A cysteine ends the target chain, at the edge of a binding site built largely from strands. The target is a DUF659 domain-containing protein from Rhizophagus irregularis, possibly just one domain of it, and the binder is a 65-residue, two-helix miniprotein. Every structure and outcome here comes from computer prediction rather than an assay.

Target sequence: MQSISNEDQQELEFLLDRAFYSTGIPFNTIDNENFQIFLKKACPSFKIPTQAATKNVLNKPPYFCLTSDGWSNINKEPLINYMITTPKPIFYKSVNTKKQSYNAENIAKGIEDVMIEAGINKFVAVITDNANNMKAAWRILKEKYPNKIFLGC

Starting binder: SEEIRMLRDQLAEAEKELRRLRRQLQRAQRAKGGSEKRQRRLRFQIRQTMRKMAQIVISLAEALA

Co-folded model of the target and the binder:
Amino acid sequence: MQSISNEDQQELEFLLDRAFYSTGIPFNTIDNENFQIFLKKACPSFKIPTQAATKNVLNKPPYFCLTSDGWSNINKEPLINYMITTPKPIFYKSVNTKKQSYNAENIAKGIEDVMIEAGINKFVAVITDNANNMKAAWRILKEKYPNKIFLGC
Amino acid sequence: SEEIRMLRDQLAEAEKELRRLRRQLQRAQRAKGGSEKRQRRLRFQIRQTMRKMAQIVISLAEALA
Repeated sequence: MQSISNEDQQELEFLLDRAFYSTGIPFNTIDNENFQIFLKKACPSFKIPTQAATKNVLNKPPYFCLTSDGWSNINKEPLINYMITTPKPIFYKSVNTKKQSYNAENIAKGIEDVMIEAGINKFVAVITDNANNMKAAWRILKEKYPNKIFLGC
Repeated sequence: SEEIRMLRDQLAEAEKELRRLRRQLQRAQRAKGGSEKRQRRLRFQIRQTMRKMAQIVISLAEALA
């Protein structure tokens, strides 16, 4: 059996966490028996983190901040650009909003879906414009995520 | 702490600048006649200021952890 260094162990933990982040796989997947069997077969020397240890890594730097900005493309379609800062800014996606009612509930769902897709527990803040429907969306999100910061300007 | 106070001050300055830029964009959008180049420049500046705010907020979260 080949042992691995502490540095290799830490790197595998970070890579595993990033895989959960980028795919949106629930972190409790780490406790799934078939998932553990796969990991032990693939890398026998890797100490598989517990769900509690995985939560601790997800709650440590680097933290994410979601920003959104409304704009229109050449065809005058309303779009929302989502950026994630890790602290490096990364364009995440554009969402066409013309088929949805632009109310606080739909705005809140749109923001929440992006955070869940990219890894909800890493996001410490959301920055948007300061429109009234956006402020109402923050109140919805704050009820669910009281420890996240919502800012608008 | 001094680091947290400095970060909060930097965030407030970025918020002030973002409000200024958004007011200028609103005026450019209402303006009669071609202002598309000015609007694109303002939108770029707004995005850059939002990126700065996001970096400050992350640093603040790290300092408070």

All mutations are in the binder. Each mutant is compared with the parent sequence, the best design so far.

## Mutant 1

Q: On helix 2, Arg40 and Gln48 have no steady target contact, while Met50 packs on target Thr67 and Ile127. What do R40M, Q48L and M50K do?

A: The mutant ranks higher and becomes the parent sequence. Met40 meets target Tyr21 and Ser22, and Leu48 meets target Phe14. Lys50 keeps the old packing and adds a hydrogen bond to the target's Ser68 backbone. Binder Arg43 and Phe44 also engage the target helix, so a broader interface probably explains the gain.

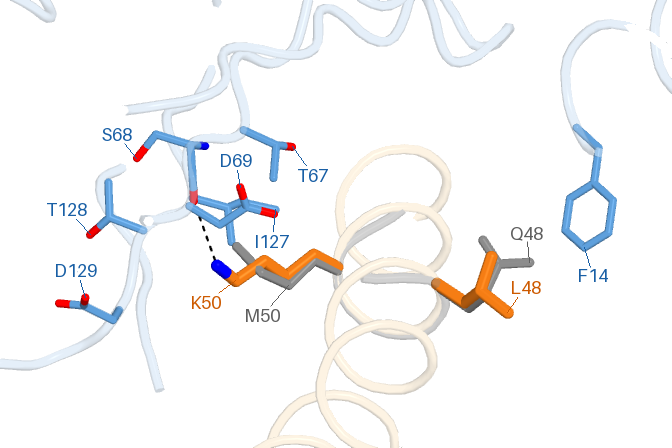
M50K and Q48L near target Phe14, Thr67, Ser68 and Ile127, with old side chains gray, new ones orange and target residues blue. Throughout, dashed lines are the polar contacts of just the one model drawn; the discussion ignores those that don't recur across predictions.

## Mutant 2

Q: Glu15, on helix 1, grazes target Leu151 and Cys153. On helix 2, Met53 contacts target Ile127 and Leu151, and Ala61 contacts target Tyr63 and Val124. How do E15Q, M53F and A61D fare?

A: Predicted affinity falls sharply. Gln15 hydrogen-bonds to the target's Gly152 backbone and Phe53 adds target Cys153, but the binder shifts and Asp61 moves to target Ile149. A charge may be unwelcome on the nonpolar patch that held alanine.

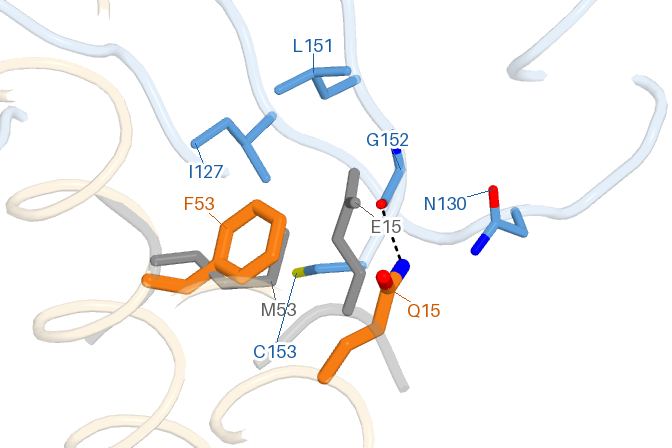
M53F and E15Q beside target Ile127, Leu151, Gly152 and Cys153.

## Mutant 3

Q: Leu18, on helix 1, rests on target Cys153, and Met53 spans target Ile127 and Leu151. What follows from L18R and M53I?

A: The mutant is inferior by the score. Arg18 adds a hydrogen bond to the target's Gly152 backbone, but Ile53 loses target Leu151, perhaps because it lacks methionine's reach.

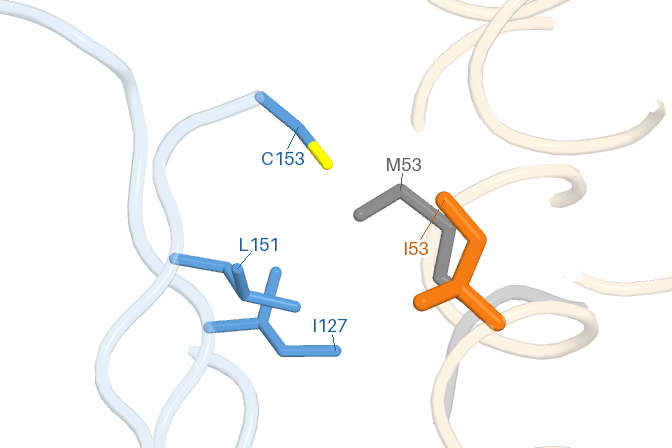
M53I beside target Ile127, Leu151 and Cys153.

## Mutant 4

Q: Glu15 is marginal to the interface, while Lys50 contacts target Thr67, Ser68 and Ile127. What about E15Q with K50L?

A: The pair is predicted to be harmful. Gln15 stays marginal, and Leu50 only brushes target Thr67 and Ile127. Leucine cannot supply lysine's hydrogen bond to the target backbone, a likely cost.

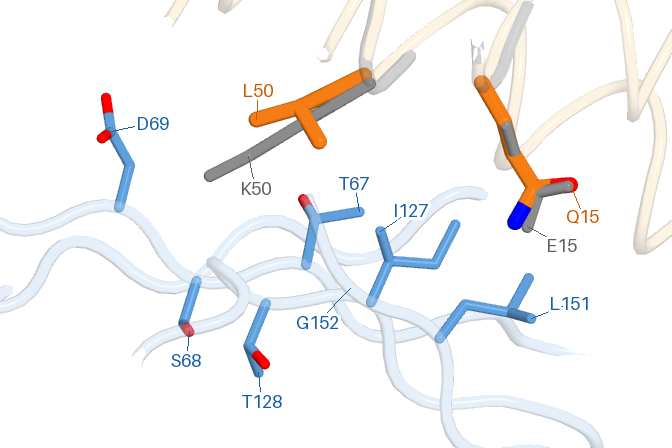
K50L and E15Q near target Thr67, Ser68, Ile127 and Leu151.

## Mutant 5

Q: Phe44, on helix 2, lies against target Phe14, Arg18 and Tyr21. What if F44M accompanies E15Q and K50L?

A: This mutant ranks far lower than the parent sequence. Met44 loses target Phe14 and hardly reaches the other two. Only F44M separates this from mutant 4, so it accounts for the extra drop, probably by removing a broad ring from an aromatic patch.

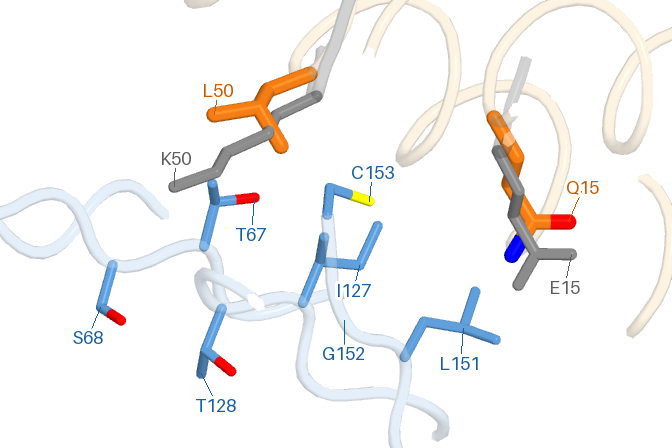
K50L and E15Q near target Thr67, Ile127, Leu151 and Gly152.

## Mutant 6

Q: On helix 1, Arg22 packs on target Cys153 and hydrogen-bonds to its backbone, while Gln29 has no steady partner. How do R22W and Q29E fare?

A: Predicted affinity rises, and both mutations are carried forward. Trp22 gives up the hydrogen bond but covers target Asp129 as well as Cys153. Glu29 stays out of contact, making the large indole ring the likelier contributor.

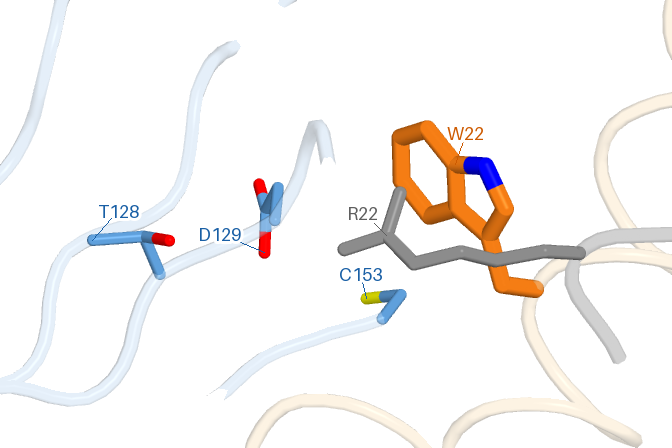
R22W beside target Thr128, Asp129 and Cys153.

## Mutant 7

Q: Leu11, on helix 1, contacts target Leu151, and the terminal Ala65 skims target Tyr63. What do L11F and A65L do?

A: The result is far inferior by the score. Phe11 retains its partner and Leu65 packs on target Tyr63, but binder Met53 loses target Leu151. The bulkier ring may disturb the packing around that shared leucine.

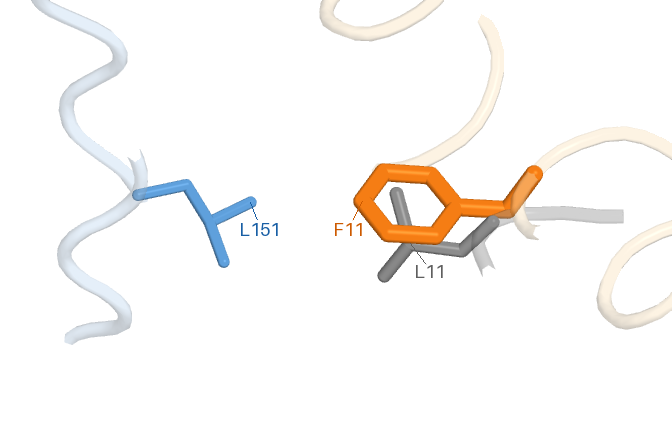
L11F beside target Leu151.

## Mutant 8

Q: Trp22 covers target Asp129 and Cys153. Lys50 contacts target Ser68 and Ile127 and now forms a salt bridge with Asp129. What happens when W22R and K50M restore the starting residues?

A: Predicted affinity drops steeply. Arg22 regains its hydrogen bond, but Met50 keeps to target Thr67 alone. Neither engages target Asp129, which suggests that the ring and the positive charge both serve this corner.

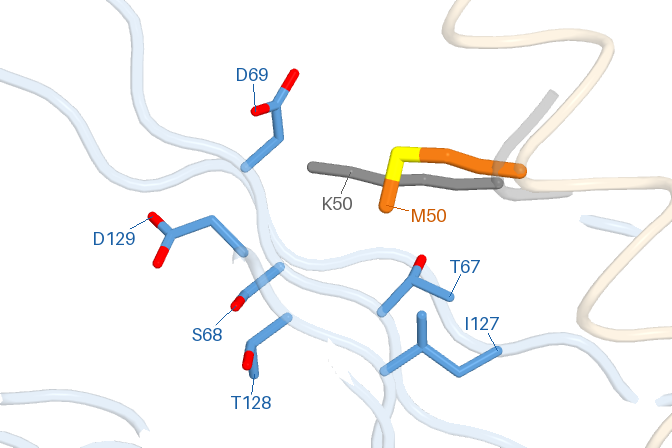
K50M near target Thr67, Ser68, Ile127 and Asp129.

## Mutant 9

Q: Trp22 covers target Asp129 and Cys153, Ile58 nestles among target Tyr63, Phe64, Cys65, Thr85 and Pro87, and Ala61 meets target Tyr63 and Val124. How do W22Y, I58V and A61M fare?

A: They rank lower. Val58 and Met61 keep the same partners, whereas Tyr22 just grazes target Cys153. The smaller ring may be responsible, though binder Leu11 also loses target Leu151.

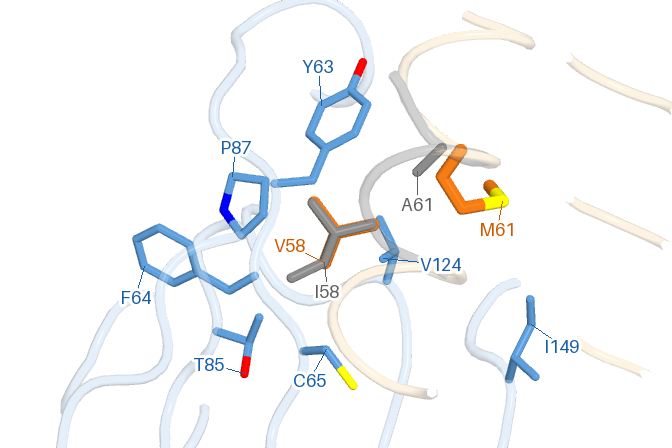
I58V and A61M among target Tyr63, Cys65, Thr85, Pro87 and Val124.

## Mutant 10

Q: On helix 2, Arg51 packs on target Pro89 and pairs with target Glu13, while Lys52 has no steady contact. What follows from R51T and K52D?

A: The pair is predicted to be helpful and enters the parent sequence. Thr51 keeps Pro89 without the salt bridge, and Asp52 makes no steady contact. Binder Phe44 regains target Arg18 and Tyr21, lost in mutant 6, and binder Arg47 also meets Tyr21. A shorter residue at 51 may let the helices settle together.

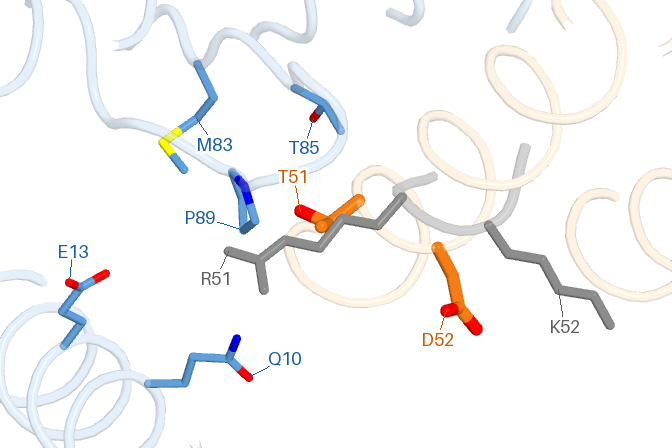
R51T and K52D near target Glu13, Thr85 and Pro89.

## Mutant 11

Q: Thr51 touches target Pro89, and Glu62, near the end of helix 2, touches target Tyr63. What do T51V and E62R do?

A: They are predicted to be harmless, and the parent sequence stays. Both contacts persist. Valine resembles threonine in shape, so the hydroxyl seems dispensable, and position 62 appears to accept either charge.

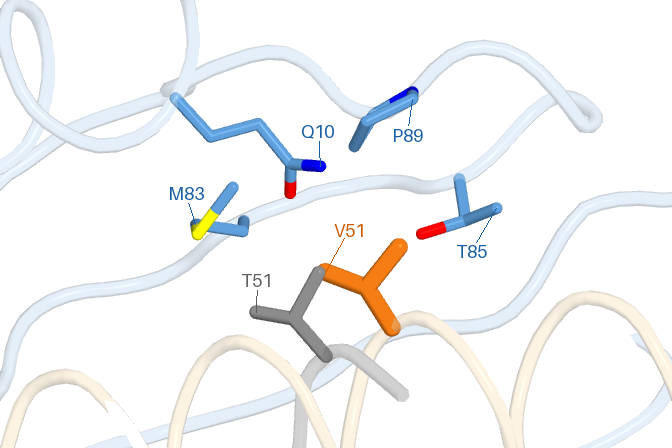
T51V near target Thr85 and Pro89.

## Mutant 12

Q: Leu11 packs on target Leu151, which Glu15 grazes, and Ala54 on helix 2 sits against target Cys65 and Thr85. What about L11M, E15D and A54M?

A: The mutant ranks much lower. The model cannot place it reliably, so its contacts are unknown. Methionine may simply be too large for the space at 54.

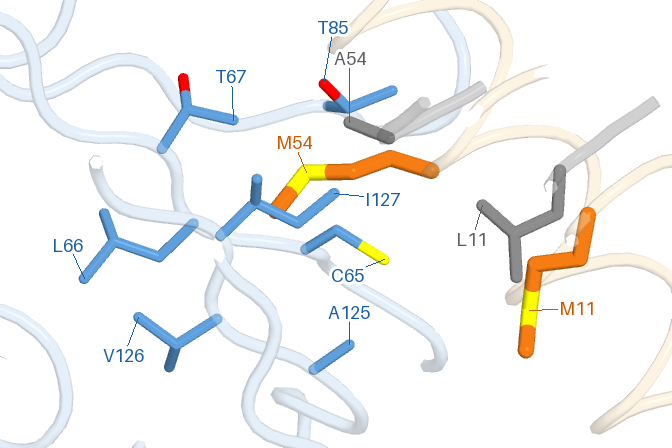
A54M and L11M, with target Cys65, Thr67, Thr85 and Ile127.

## Mutant 13

Q: Arg43, on helix 2, leans on target Tyr21, and Ala65 skims target Tyr63. How do R43L and A65I fare?

A: Predicted affinity falls. Leu43 keeps Tyr21 and Ile65 packs on Tyr63, so their own contacts do not explain it. Binder Arg47 does lose its salt bridge to target Asp69, a possible cause.

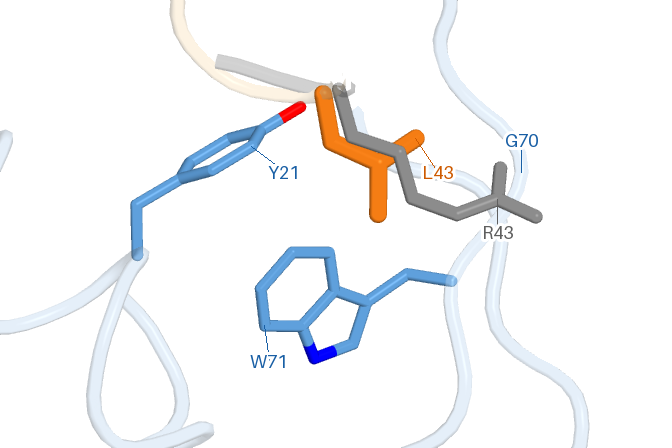
R43L near target Tyr21, Gly70 and Trp71.

## Mutant 14

Q: Arg43 and Glu62 contact target Tyr21 and Tyr63, respectively. What follows from R43Y and E62Y?

A: The ranking is essentially unchanged, and neither mutation is kept. Tyr43 moves to target Phe14 and Trp71, and Tyr62 adds target Pro62. Binder Met40 and Phe44 lose target Tyr21, so gains and losses may cancel.

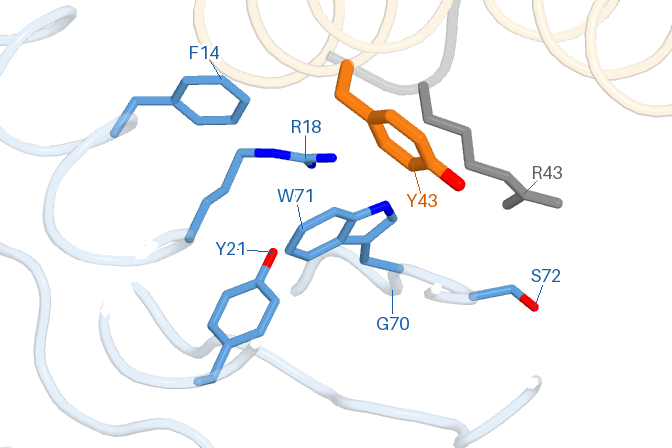
R43Y among target Phe14, Tyr21 and Trp71.

## Mutant 15

Q: Trp22 covers target Asp129 and Cys153, while Lys50 engages target Thr67, Ser68, Ile127 and Asp129. What do W22F and K50S do?

A: The mutant is inferior by the score. Phe22 scarcely reaches target Cys153, and Ser50 has no steady partner. Both replacements appear too small, and serine also lacks the charge for a salt bridge.

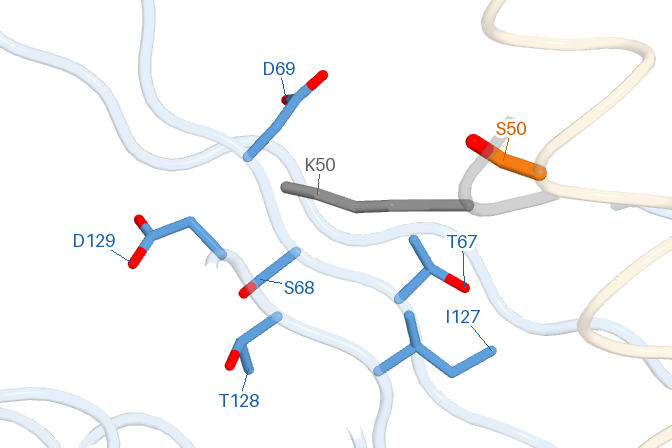
K50S near target Thr67, Ser68, Ile127 and Asp129.

## Mutant 16

Q: Leu11 and, faintly, Glu15 touch target Leu151, while Thr51 touches target Pro89. How do L11K, E15D and T51A fare?

A: They are predicted to be very harmful. Lys11 and Ala51 retain their partners, and Asp15 brushes target Gly152. Binder Met40 and Arg43 lose target Tyr21. Lysine may suit the nonpolar Leu151 poorly, but the cause is unresolved, and E15D also appears in mutant 12.

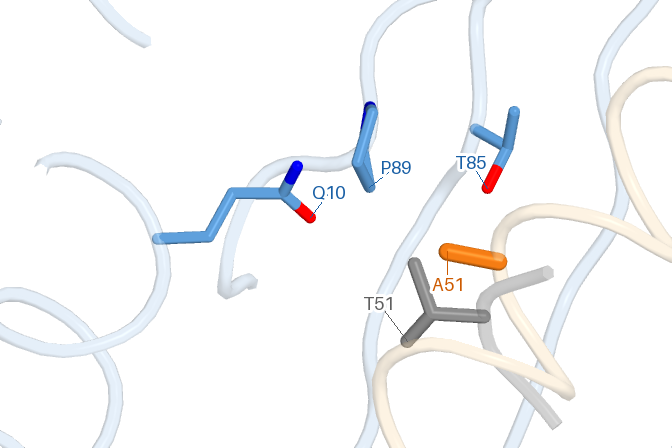
T51A near target Gln10, Thr85 and Pro89.

## Mutant 17

Q: Phe44 contacts target Phe14, Asp17, Arg18 and Tyr21, Leu48 contacts target Phe14, and Ala54 contacts target Cys65 and Thr85. What about F44I, L48F and A54V?

A: Predicted affinity falls a long way. Ile44 keeps only Phe14, Phe48 turns to target Gln10, and Val54 adds target Pro87. Binder Met40, Arg43 and Arg47 all lose target Tyr21. Removing the ring at 44 probably contributes, as in mutant 5, and valine may crowd position 54.

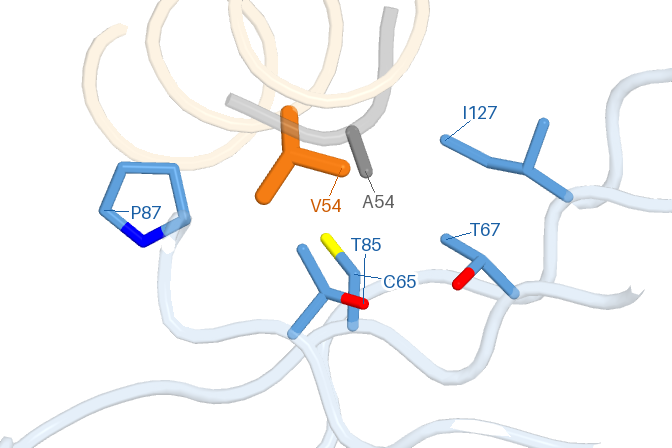
A54V among target Cys65, Thr85 and Pro87.

## What the predictions favor

The best design is mutant 10, carrying R22W, Q29E, R40M, Q48L, M50K, R51T and K52D. It is far superior to the start by the score, and its interface is modelled with confidence.

Final binder: SEEIRMLRDQLAEAEKELRRLWRQLQRAERAKGGSEKRQMRLRFQIRLTKTDMAQIVISLAEALA

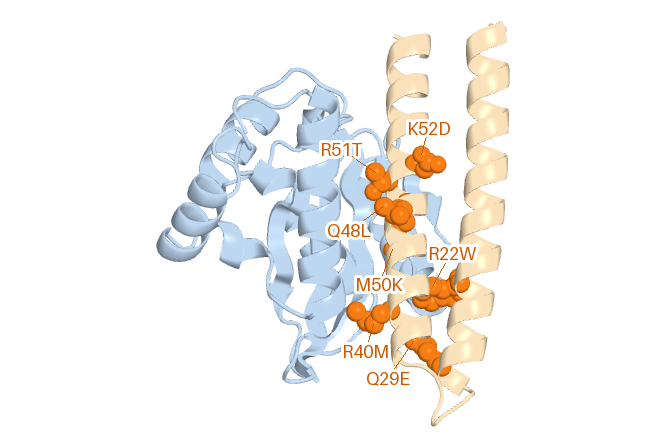
The final complex, with the target pale blue, the binder pale orange and side chains that differ from the start as orange spheres.

The predictions favor a binder that covers both the target's strands and its neighboring helix. Against target Phe14 and Tyr21, they favor an aromatic Phe44 flanked by nonpolar Met40 and Leu48, with Arg47 pairing with target Asp17 and Asp69. Around target Asp129, they favor the long, positive Lys50, which also reaches the Ser68 backbone, and the broad Trp22, which extends to Cys153.

Along the target strands, the favored binder residues are mostly nonpolar: Leu11, Leu18, Met53, Val57 and Ile58, with small alanines at 54 and 61. Threonine or valine suits position 51, and position 62 appears tolerant.

The predictions argue against losing the ring at 44, replacing Lys50 with a neutral residue or shrinking Trp22. Bulk at 54 or 65, charge at 61 and substitutions at 11 also look risky, though these are tested only alongside other mutations.